# Antibody Fv edits against a DUF951 domain-containing protein

A loop cysteine with a glycine on either side is the most distinctive residue of this site on a DUF951 domain-containing protein. All structures and binding effects here are computed estimates that only experiments could confirm.

Target: MTGPQKFYLGDIVRMRKTHPCGSDRWEVLRVGMDFRIRCLGCGHLVMMPRRKFERAVRQVLGGPNRPPAEDTGTPAGAGS

Starting Fv: VH: EVQLQESGPSLVKPSQTLSLTCSVTGDSKRAGSISWIRKFPGNKLEYMGYITKEGNTAYHPSLKSRISITRDTSKNQHYLQLSSVTTEDTATYYCANLNLEYWGEGTLVTVSA VL: DIVLTQSPATLSVTPGDSVSLSCRASQSIIILLHWYQQKSHESPRLLIKYASESISGIPSRFSGSGSGTDFTLSINSVETEDFGMYFCQQSLKKISTFGGGTKLEIK

The predicted pose of the binder on its target:
């Protein structure tokens, strides 16, 4: 079962659109109903509603607060 | 294409303030936020701090008491001031855009009596 | 502070050899690791960003890999113009840090 994508403080994301500075990498500084993000190319700060942010993100690249990926076992029991 | 160029004195006496200018030409939107970096003798690089296009600054903790980064957006110029210099501040000083993709040519500053 | 430790400090090779340069971070920096080349009397030149992303105008013999704390710059078939200093740089924190560098020199 897949759930909604979770975002954590400090996540680094690639946005679908490139910022005018030439970068598409952003750091998440606030999570919740509104997101605050910082462009890593020029430091510009933006605040946007969660749903707008979710539509704008191409990829989550990682973050210091993300749970580590664990070796996923076979669902529905042992073995594969 | 964007070009960055450092300028300022090449020799500064101990206890004085080192003042450098970074001039940005060409596609200046790619360098609206500026970082200052220095390279010591022995090939060690130190990130000194930055100023964003909105005017927000951040400084290396070891330099906070002595450093000031400012700008004049109408001139596309950014300024570094480092007060109370010692011979340990002898380095090549670079300006670059915030993500360090575009660098100036660097300017050697020697601190000597 | 995030410390980046580069190894080896010096790497002596013959043109045509393939080499790997290591950068290790004192804590996870995700993929926020960038590689630079600096030749004598030149400014640093960005080679690889975000651990593995290529840069327009950089020869394809340069590639990067890694995530978390362990990163590698690979140069496939070193050419004579590749000799010089190589630095890694982390951009996770507002105040970035650089590795101590690896000198790539002719054997």
């Amino acid at each position: 079962m897949t759930g909604p994508q979770k975002f954590y403080l400090g996540d680094i994301v690639r946005m679908r659109k490139t910022h005018p500075c030439g970068s598409d990498r952003w750091e998440v500084l606030r999570v919740g109903m509104d997101f605050r993000i910082r462009c890593l190319g020029c430091g510009h700060l933006v605040m946007m509603p969660r749903r707008k942010f979710e539509r704008a993100v191409r990829q989550v690249l990682g973050g210091p607060n993300r749970p580590p990926a664990e070796d996923t076992g076979t669902p529905a029991g042992a073995g594969s | 294409e964007v070009q960055l160029q450092e300028s300022g004195p090449s020799l500064v006496k101990p206890s004085q303030t080192l003042s450098l200018t970074c001039s940005v030409t060409g596609d200046s939107k790619r360098a609206g936020s500026i970082s200052w970096i220095r390279k010591f003798p022995g090939n060690k690089l130190e990130y000194m701090g930055y100023i964003t296009k909105e005017g927000n600054t951040a400084y290396h903790p070891s330099l906070k008491s002595r450093i000031s980064i400012t700008r004049d957006t109408s001139k596309n110029q950014h300024y570094l001031q480092l007060s109370s210099v010692t011979t340990e501040d002898t380095a090549t000083y670079y300006c670059a855009n915030l993500n360090l993709e575009y660098w100036g040519e660097g300017t050697l500053v020697t601190v000597s009596a | 502070d995030i410390v980046l430790t580069q190894s080896p400090a010096t790497l002596s090779v013959t043109p045509g050899d393939s080499v790997s340069l290591s950068c290790r971070a004192s804590q996870s920096i995700i993929i926020l690791l960038h590689w630079y080349q600096q030749k004598s009397h030149e400014s640093p030149r960005l080679l690889i960003k975000y651990a593995s992303e290529s840069i327009s105008g950089i020869p394809s013999r340069f590639s990067g890999s890694g995530s978390g704390t362990d990163f590698t710059l690979s140069i496939n078939s070193v050419e004579t113009e590749d000799f010089g200093m190589y630095f890694c740089q982390q951009s996770l924190k507002k105040i970035s840090t650089f590795g101590g560098g690896t000198k790539l020199e002719i054997k």

Binder residues carry HC (heavy chain) or LC (light chain), and unprefixed residues are the target's. Numbering is sequential along each chain. The baseline is the best design so far, initially the starting Fv, which has no reliable modelled pose.

## HC CDR3 and other loops

Flagging HC E101Y: predicted to be looser than the baseline. The edit swaps a CDR3 acid for an aromatic ring, but neither design docks convincingly, so contacts cannot explain the loss.

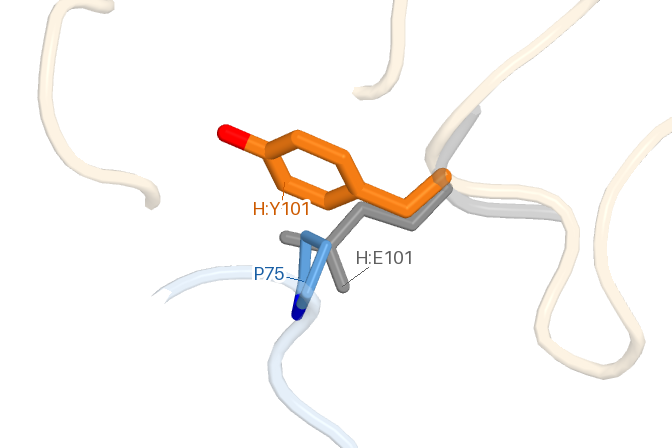
HC E101Y near P75, with the old binder laid onto the new pose, the old side chain gray, the new one orange and target residues blue. In every panel, a dashed line is a polar contact in that particular model; the text follows the consensus of the predictions, so the two can differ.

The way I read the prediction, HC K29A with HC L98V and LC E53D is a loss for binding. All three side chains get shorter, and the pose stays too uncertain to say why that hurts.

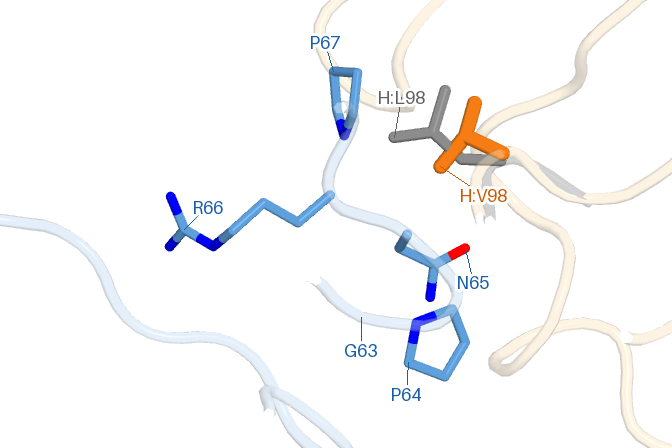
HC L98V near G63 through P67, with the old binder laid onto the new pose.

Modelling of HC L98G with HC N99P places the pair below the baseline. A flexible glycine beside a rigid proline in CDR3 still yields no dependable pose to interpret.

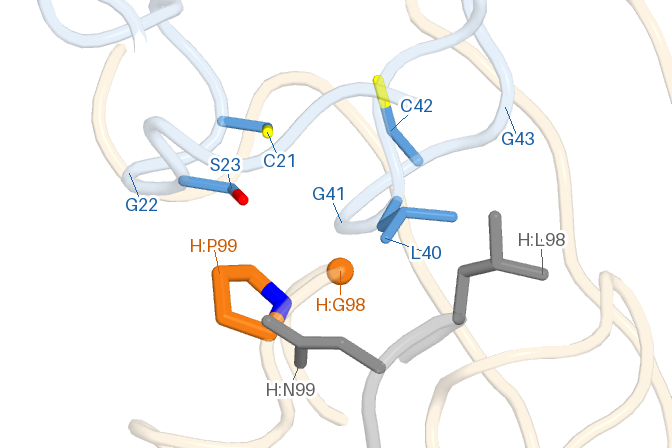
HC L98G and HC N99P with C21 through S23 and L40 through G43.

The variant with HC N99P, LC I31D and LC S91N is predicted to associate far more readily than the baseline. A credible pose appears: HC P99 rests on G41, LC D31 forms a salt bridge with R25, and LC N91 grazes L40. Charge pairing and proline's fit against a glycine plausibly help, though no edit is isolated. All three enter the baseline.

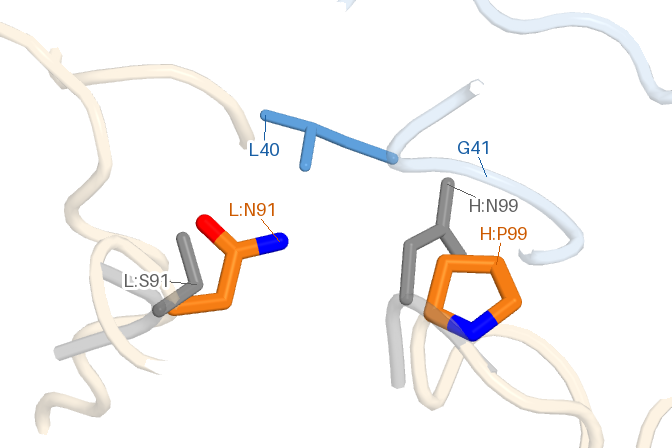
HC N99P and LC S91N beside L40 and G41.

## HC CDR1 and CDR3 at the cysteine loops

Against the baseline, HC S33T likely ties on predicted binding. Both residues touch C42 and hydrogen bond to its backbone, so the extra methyl seems to add nothing. Serine stays.

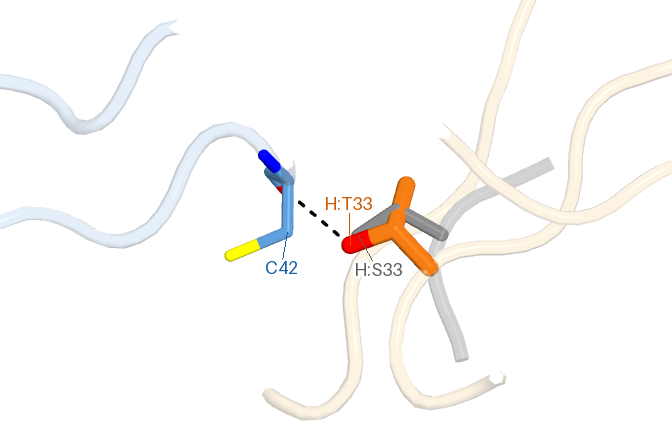
HC S33T beside C42.

Flagging HC E101Y on this new background: predicted to be tighter than the baseline. The glutamate has no stable contact, whereas tyrosine brushes C21 and G22, although HC S33 loses its hydrogen bond to C42. Such light contact hardly explains the gain, but the reversal suggests the edit needs an already docked partner. It is kept.

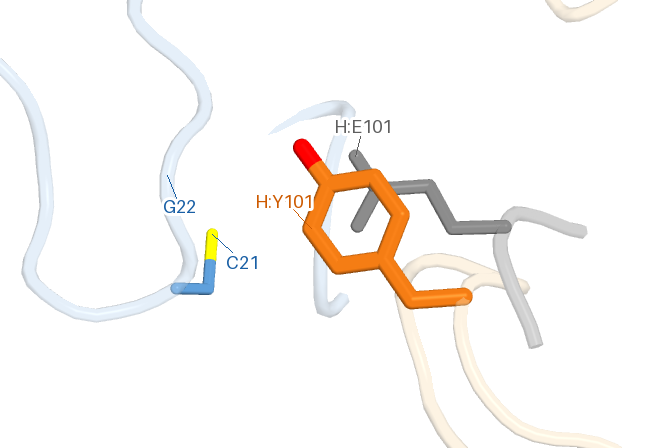
HC E101Y beside C21 and G22.

As I read the model, HC K29I is a non-event for binding. Isoleucine settles on P20 where lysine makes no lasting contact, and the HC S33 bond to C42 returns. Extra contacts need not bring a gain, and the baseline stands.

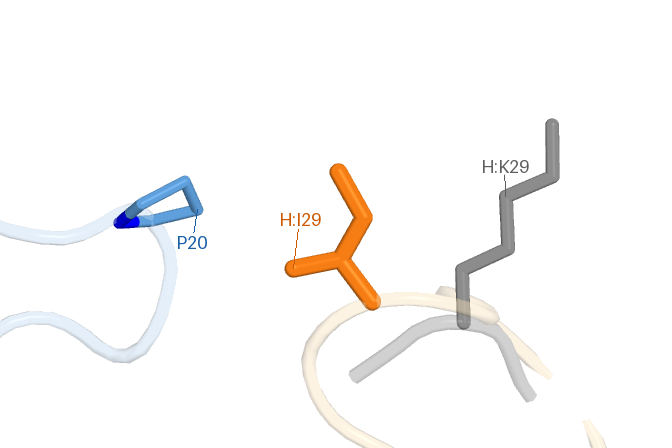
HC K29I beside P20.

## LC CDR1 and the HC loops

Modelling of HC N56L with LC I30L places the pair above the baseline. HC L56 packs against L45, which asparagine only skims, while LC L30 keeps isoleucine's contacts with I12, L61 and G62. The new leucine pairing is a plausible cause, but a better fit at LC 30 could contribute. Both edits carry forward.

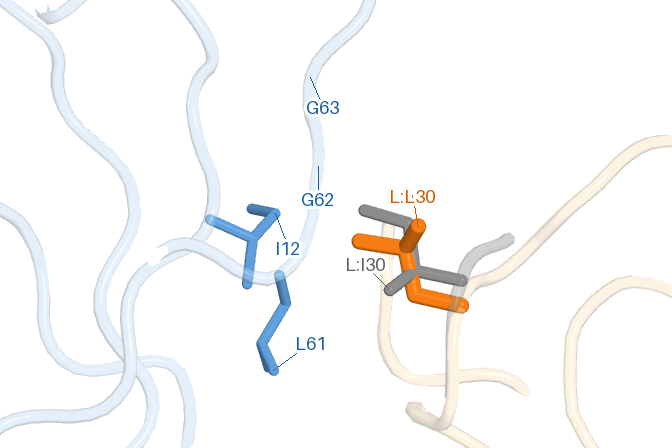
LC I30L with I12 and L61 through G63.

The variant with HC L98Y, HC P99N and LC L30I is predicted to associate less readily than the baseline. HC Y98 spreads from C42 across L40 through G43, HC N99 keeps G41 but loses C21, and LC I30 retains the same partners. In CDR2, HC T52, HC E54 and HC L56 lose their packing on G43, H44 and L45, so the altered CDR3 may displace its neighbor.

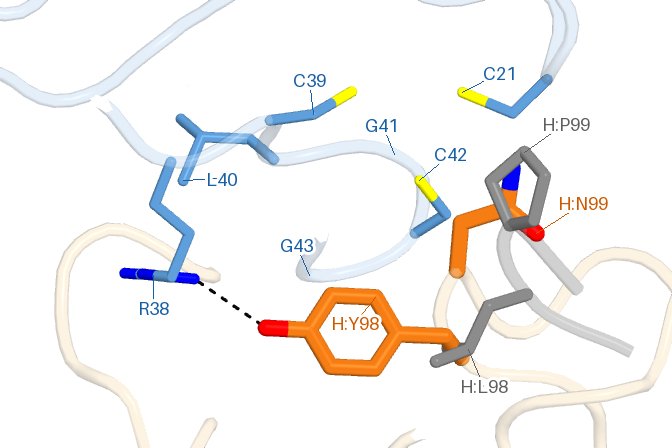
HC L98Y and HC P99N with C21 and R38 through G43.

Against the baseline, LC L30N likely loses heavily on predicted binding. Leucine sits against I12, L61 and G62, while asparagine scarcely reaches them, and HC P99 also slips off C21. A polar amide appears poorly suited to this greasy patch.

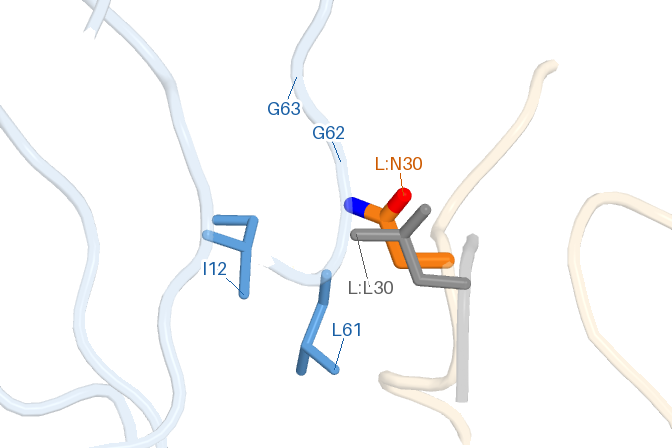
LC L30N with I12 and L61 through G63.

Flagging HC P99Y with LC N91I: predicted to be far looser than the baseline. HC Y99 leaves C21 and lies across L40, G41 and C42, and LC I91 cannot replace asparagine's hydrogen bond to the L40 backbone. HC K53 gains a bond to H44, but HC E54 loses H44 and HC T52 loses G43. Added bulk, the missing amide or both may be responsible.

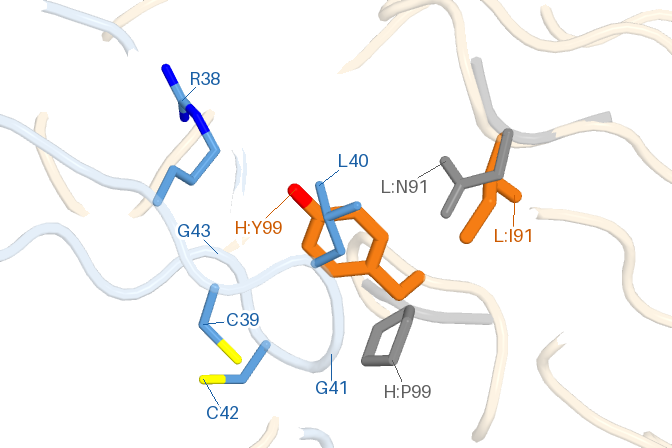
HC P99Y and LC N91I near R38 through G43, with the old binder laid onto the new pose.

My reading of the prediction is that HC L98A leaves binding about the same. Leucine's packing on C42 gives way to a faint touch on C21, while HC S33 moves against C42, perhaps compensating. Leucine looks dispensable but stays in the baseline.

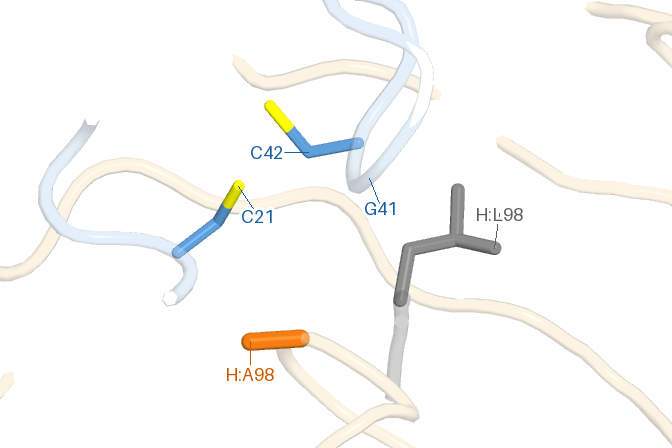
HC L98A with C21, G41 and C42.

## The CDR2 loops and their neighbors

Modelling of HC L56P with LC L30V places the pair below the baseline. Proline gives up leucine's contact with L45, while valine still meets I12, L61 and G62. Losing L45 is the visible cost, though the smaller valine may also fill its patch less well.

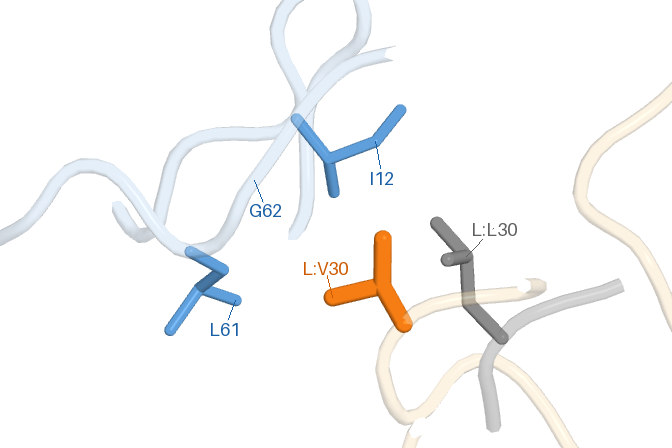
LC L30V with I12, L61 and G62.

The variant with HC E54H and HC L98D is predicted to associate far less readily than the baseline. HC H54 loses glutamate's hydrogen bond and packing with H44, only grazing it and L45. HC D98 trades packing on C42 for weak contact with G41 and C42, and HC P99 leaves C21. Since alanine is tolerated at HC 98, the likelier causes are an unpaired charge there or the lost H44 bond.

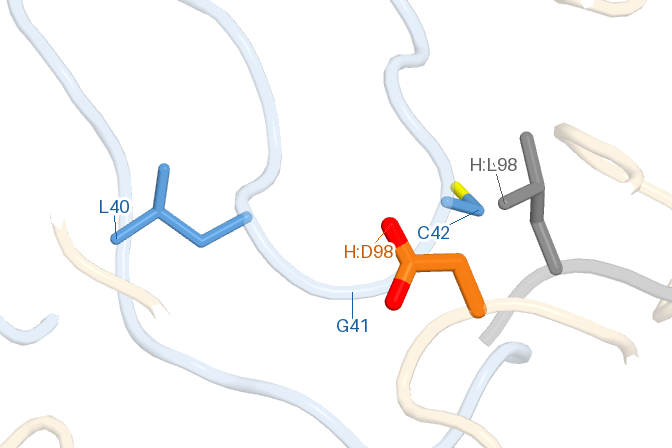
HC L98D with L40, G41 and C42.

Against the baseline, HC Y50K with LC D31N and LC E53L likely loses by a wide margin on predicted binding, and the pose becomes unreliable. In the baseline, LC D31 forms a salt bridge with R25, LC E53 bridges R14 and R25, and HC Y50 brushes R38. Removing both acids and adding a lysine near an arginine plausibly spoils the charge match, though the individual effects are unresolved.

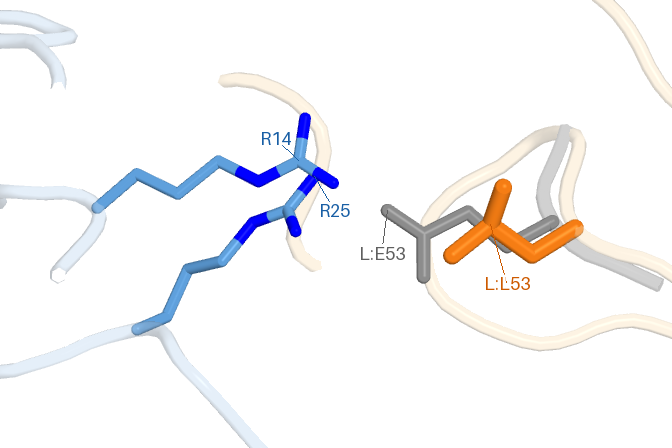
LC E53L near R14 and R25, with the variant laid onto the baseline's pose.

## What the site favors

The best design carries HC N56L, HC N99P, HC E101Y, LC I30L, LC I31D and LC S91N. It is predicted to bind far better than the start, with moderate confidence in the interface.

Final Fv: VH: EVQLQESGPSLVKPSQTLSLTCSVTGDSKRAGSISWIRKFPGNKLEYMGYITKEGLTAYHPSLKSRISITRDTSKNQHYLQLSSVTTEDTATYYCANLPLYYWGEGTLVTVSA VL: DIVLTQSPATLSVTPGDSVSLSCRASQSILDLLHWYQQKSHESPRLLIKYASESISGIPSRFSGSGSGTDFTLSINSVETEDFGMYFCQQNLKKISTFGGGTKLEIK

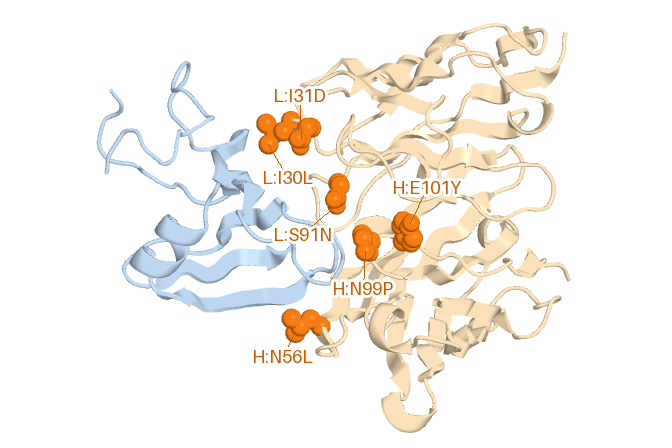
The final complex, with the target pale blue, the binder pale orange and side chains that differ from the start as orange spheres.

The predictions favor acids at LC 31 and LC 53 facing R25 and R14, and leucines at LC 30 on the I12/L61 patch and HC 56 on L45. Around the cysteine loops they favor a compact proline at HC 99, tyrosine at HC 101 once the pose is established, and hydrogen bonds from LC N91 to the L40 backbone and HC E54 to H44. HC 98 accepts leucine or alanine. Untested supporting contacts include LC L32 and LC L92 on I12, LC K49 on G22, LC Y50 on S23 and LC K94 on R38.

The clearest single edit to avoid is a polar asparagine at LC 30. On evidence from combined edits, the predictions also disfavor aromatic bulk at HC 98 or HC 99, an acid at HC 98, proline at HC 56, and removing the acids that meet the target's arginines.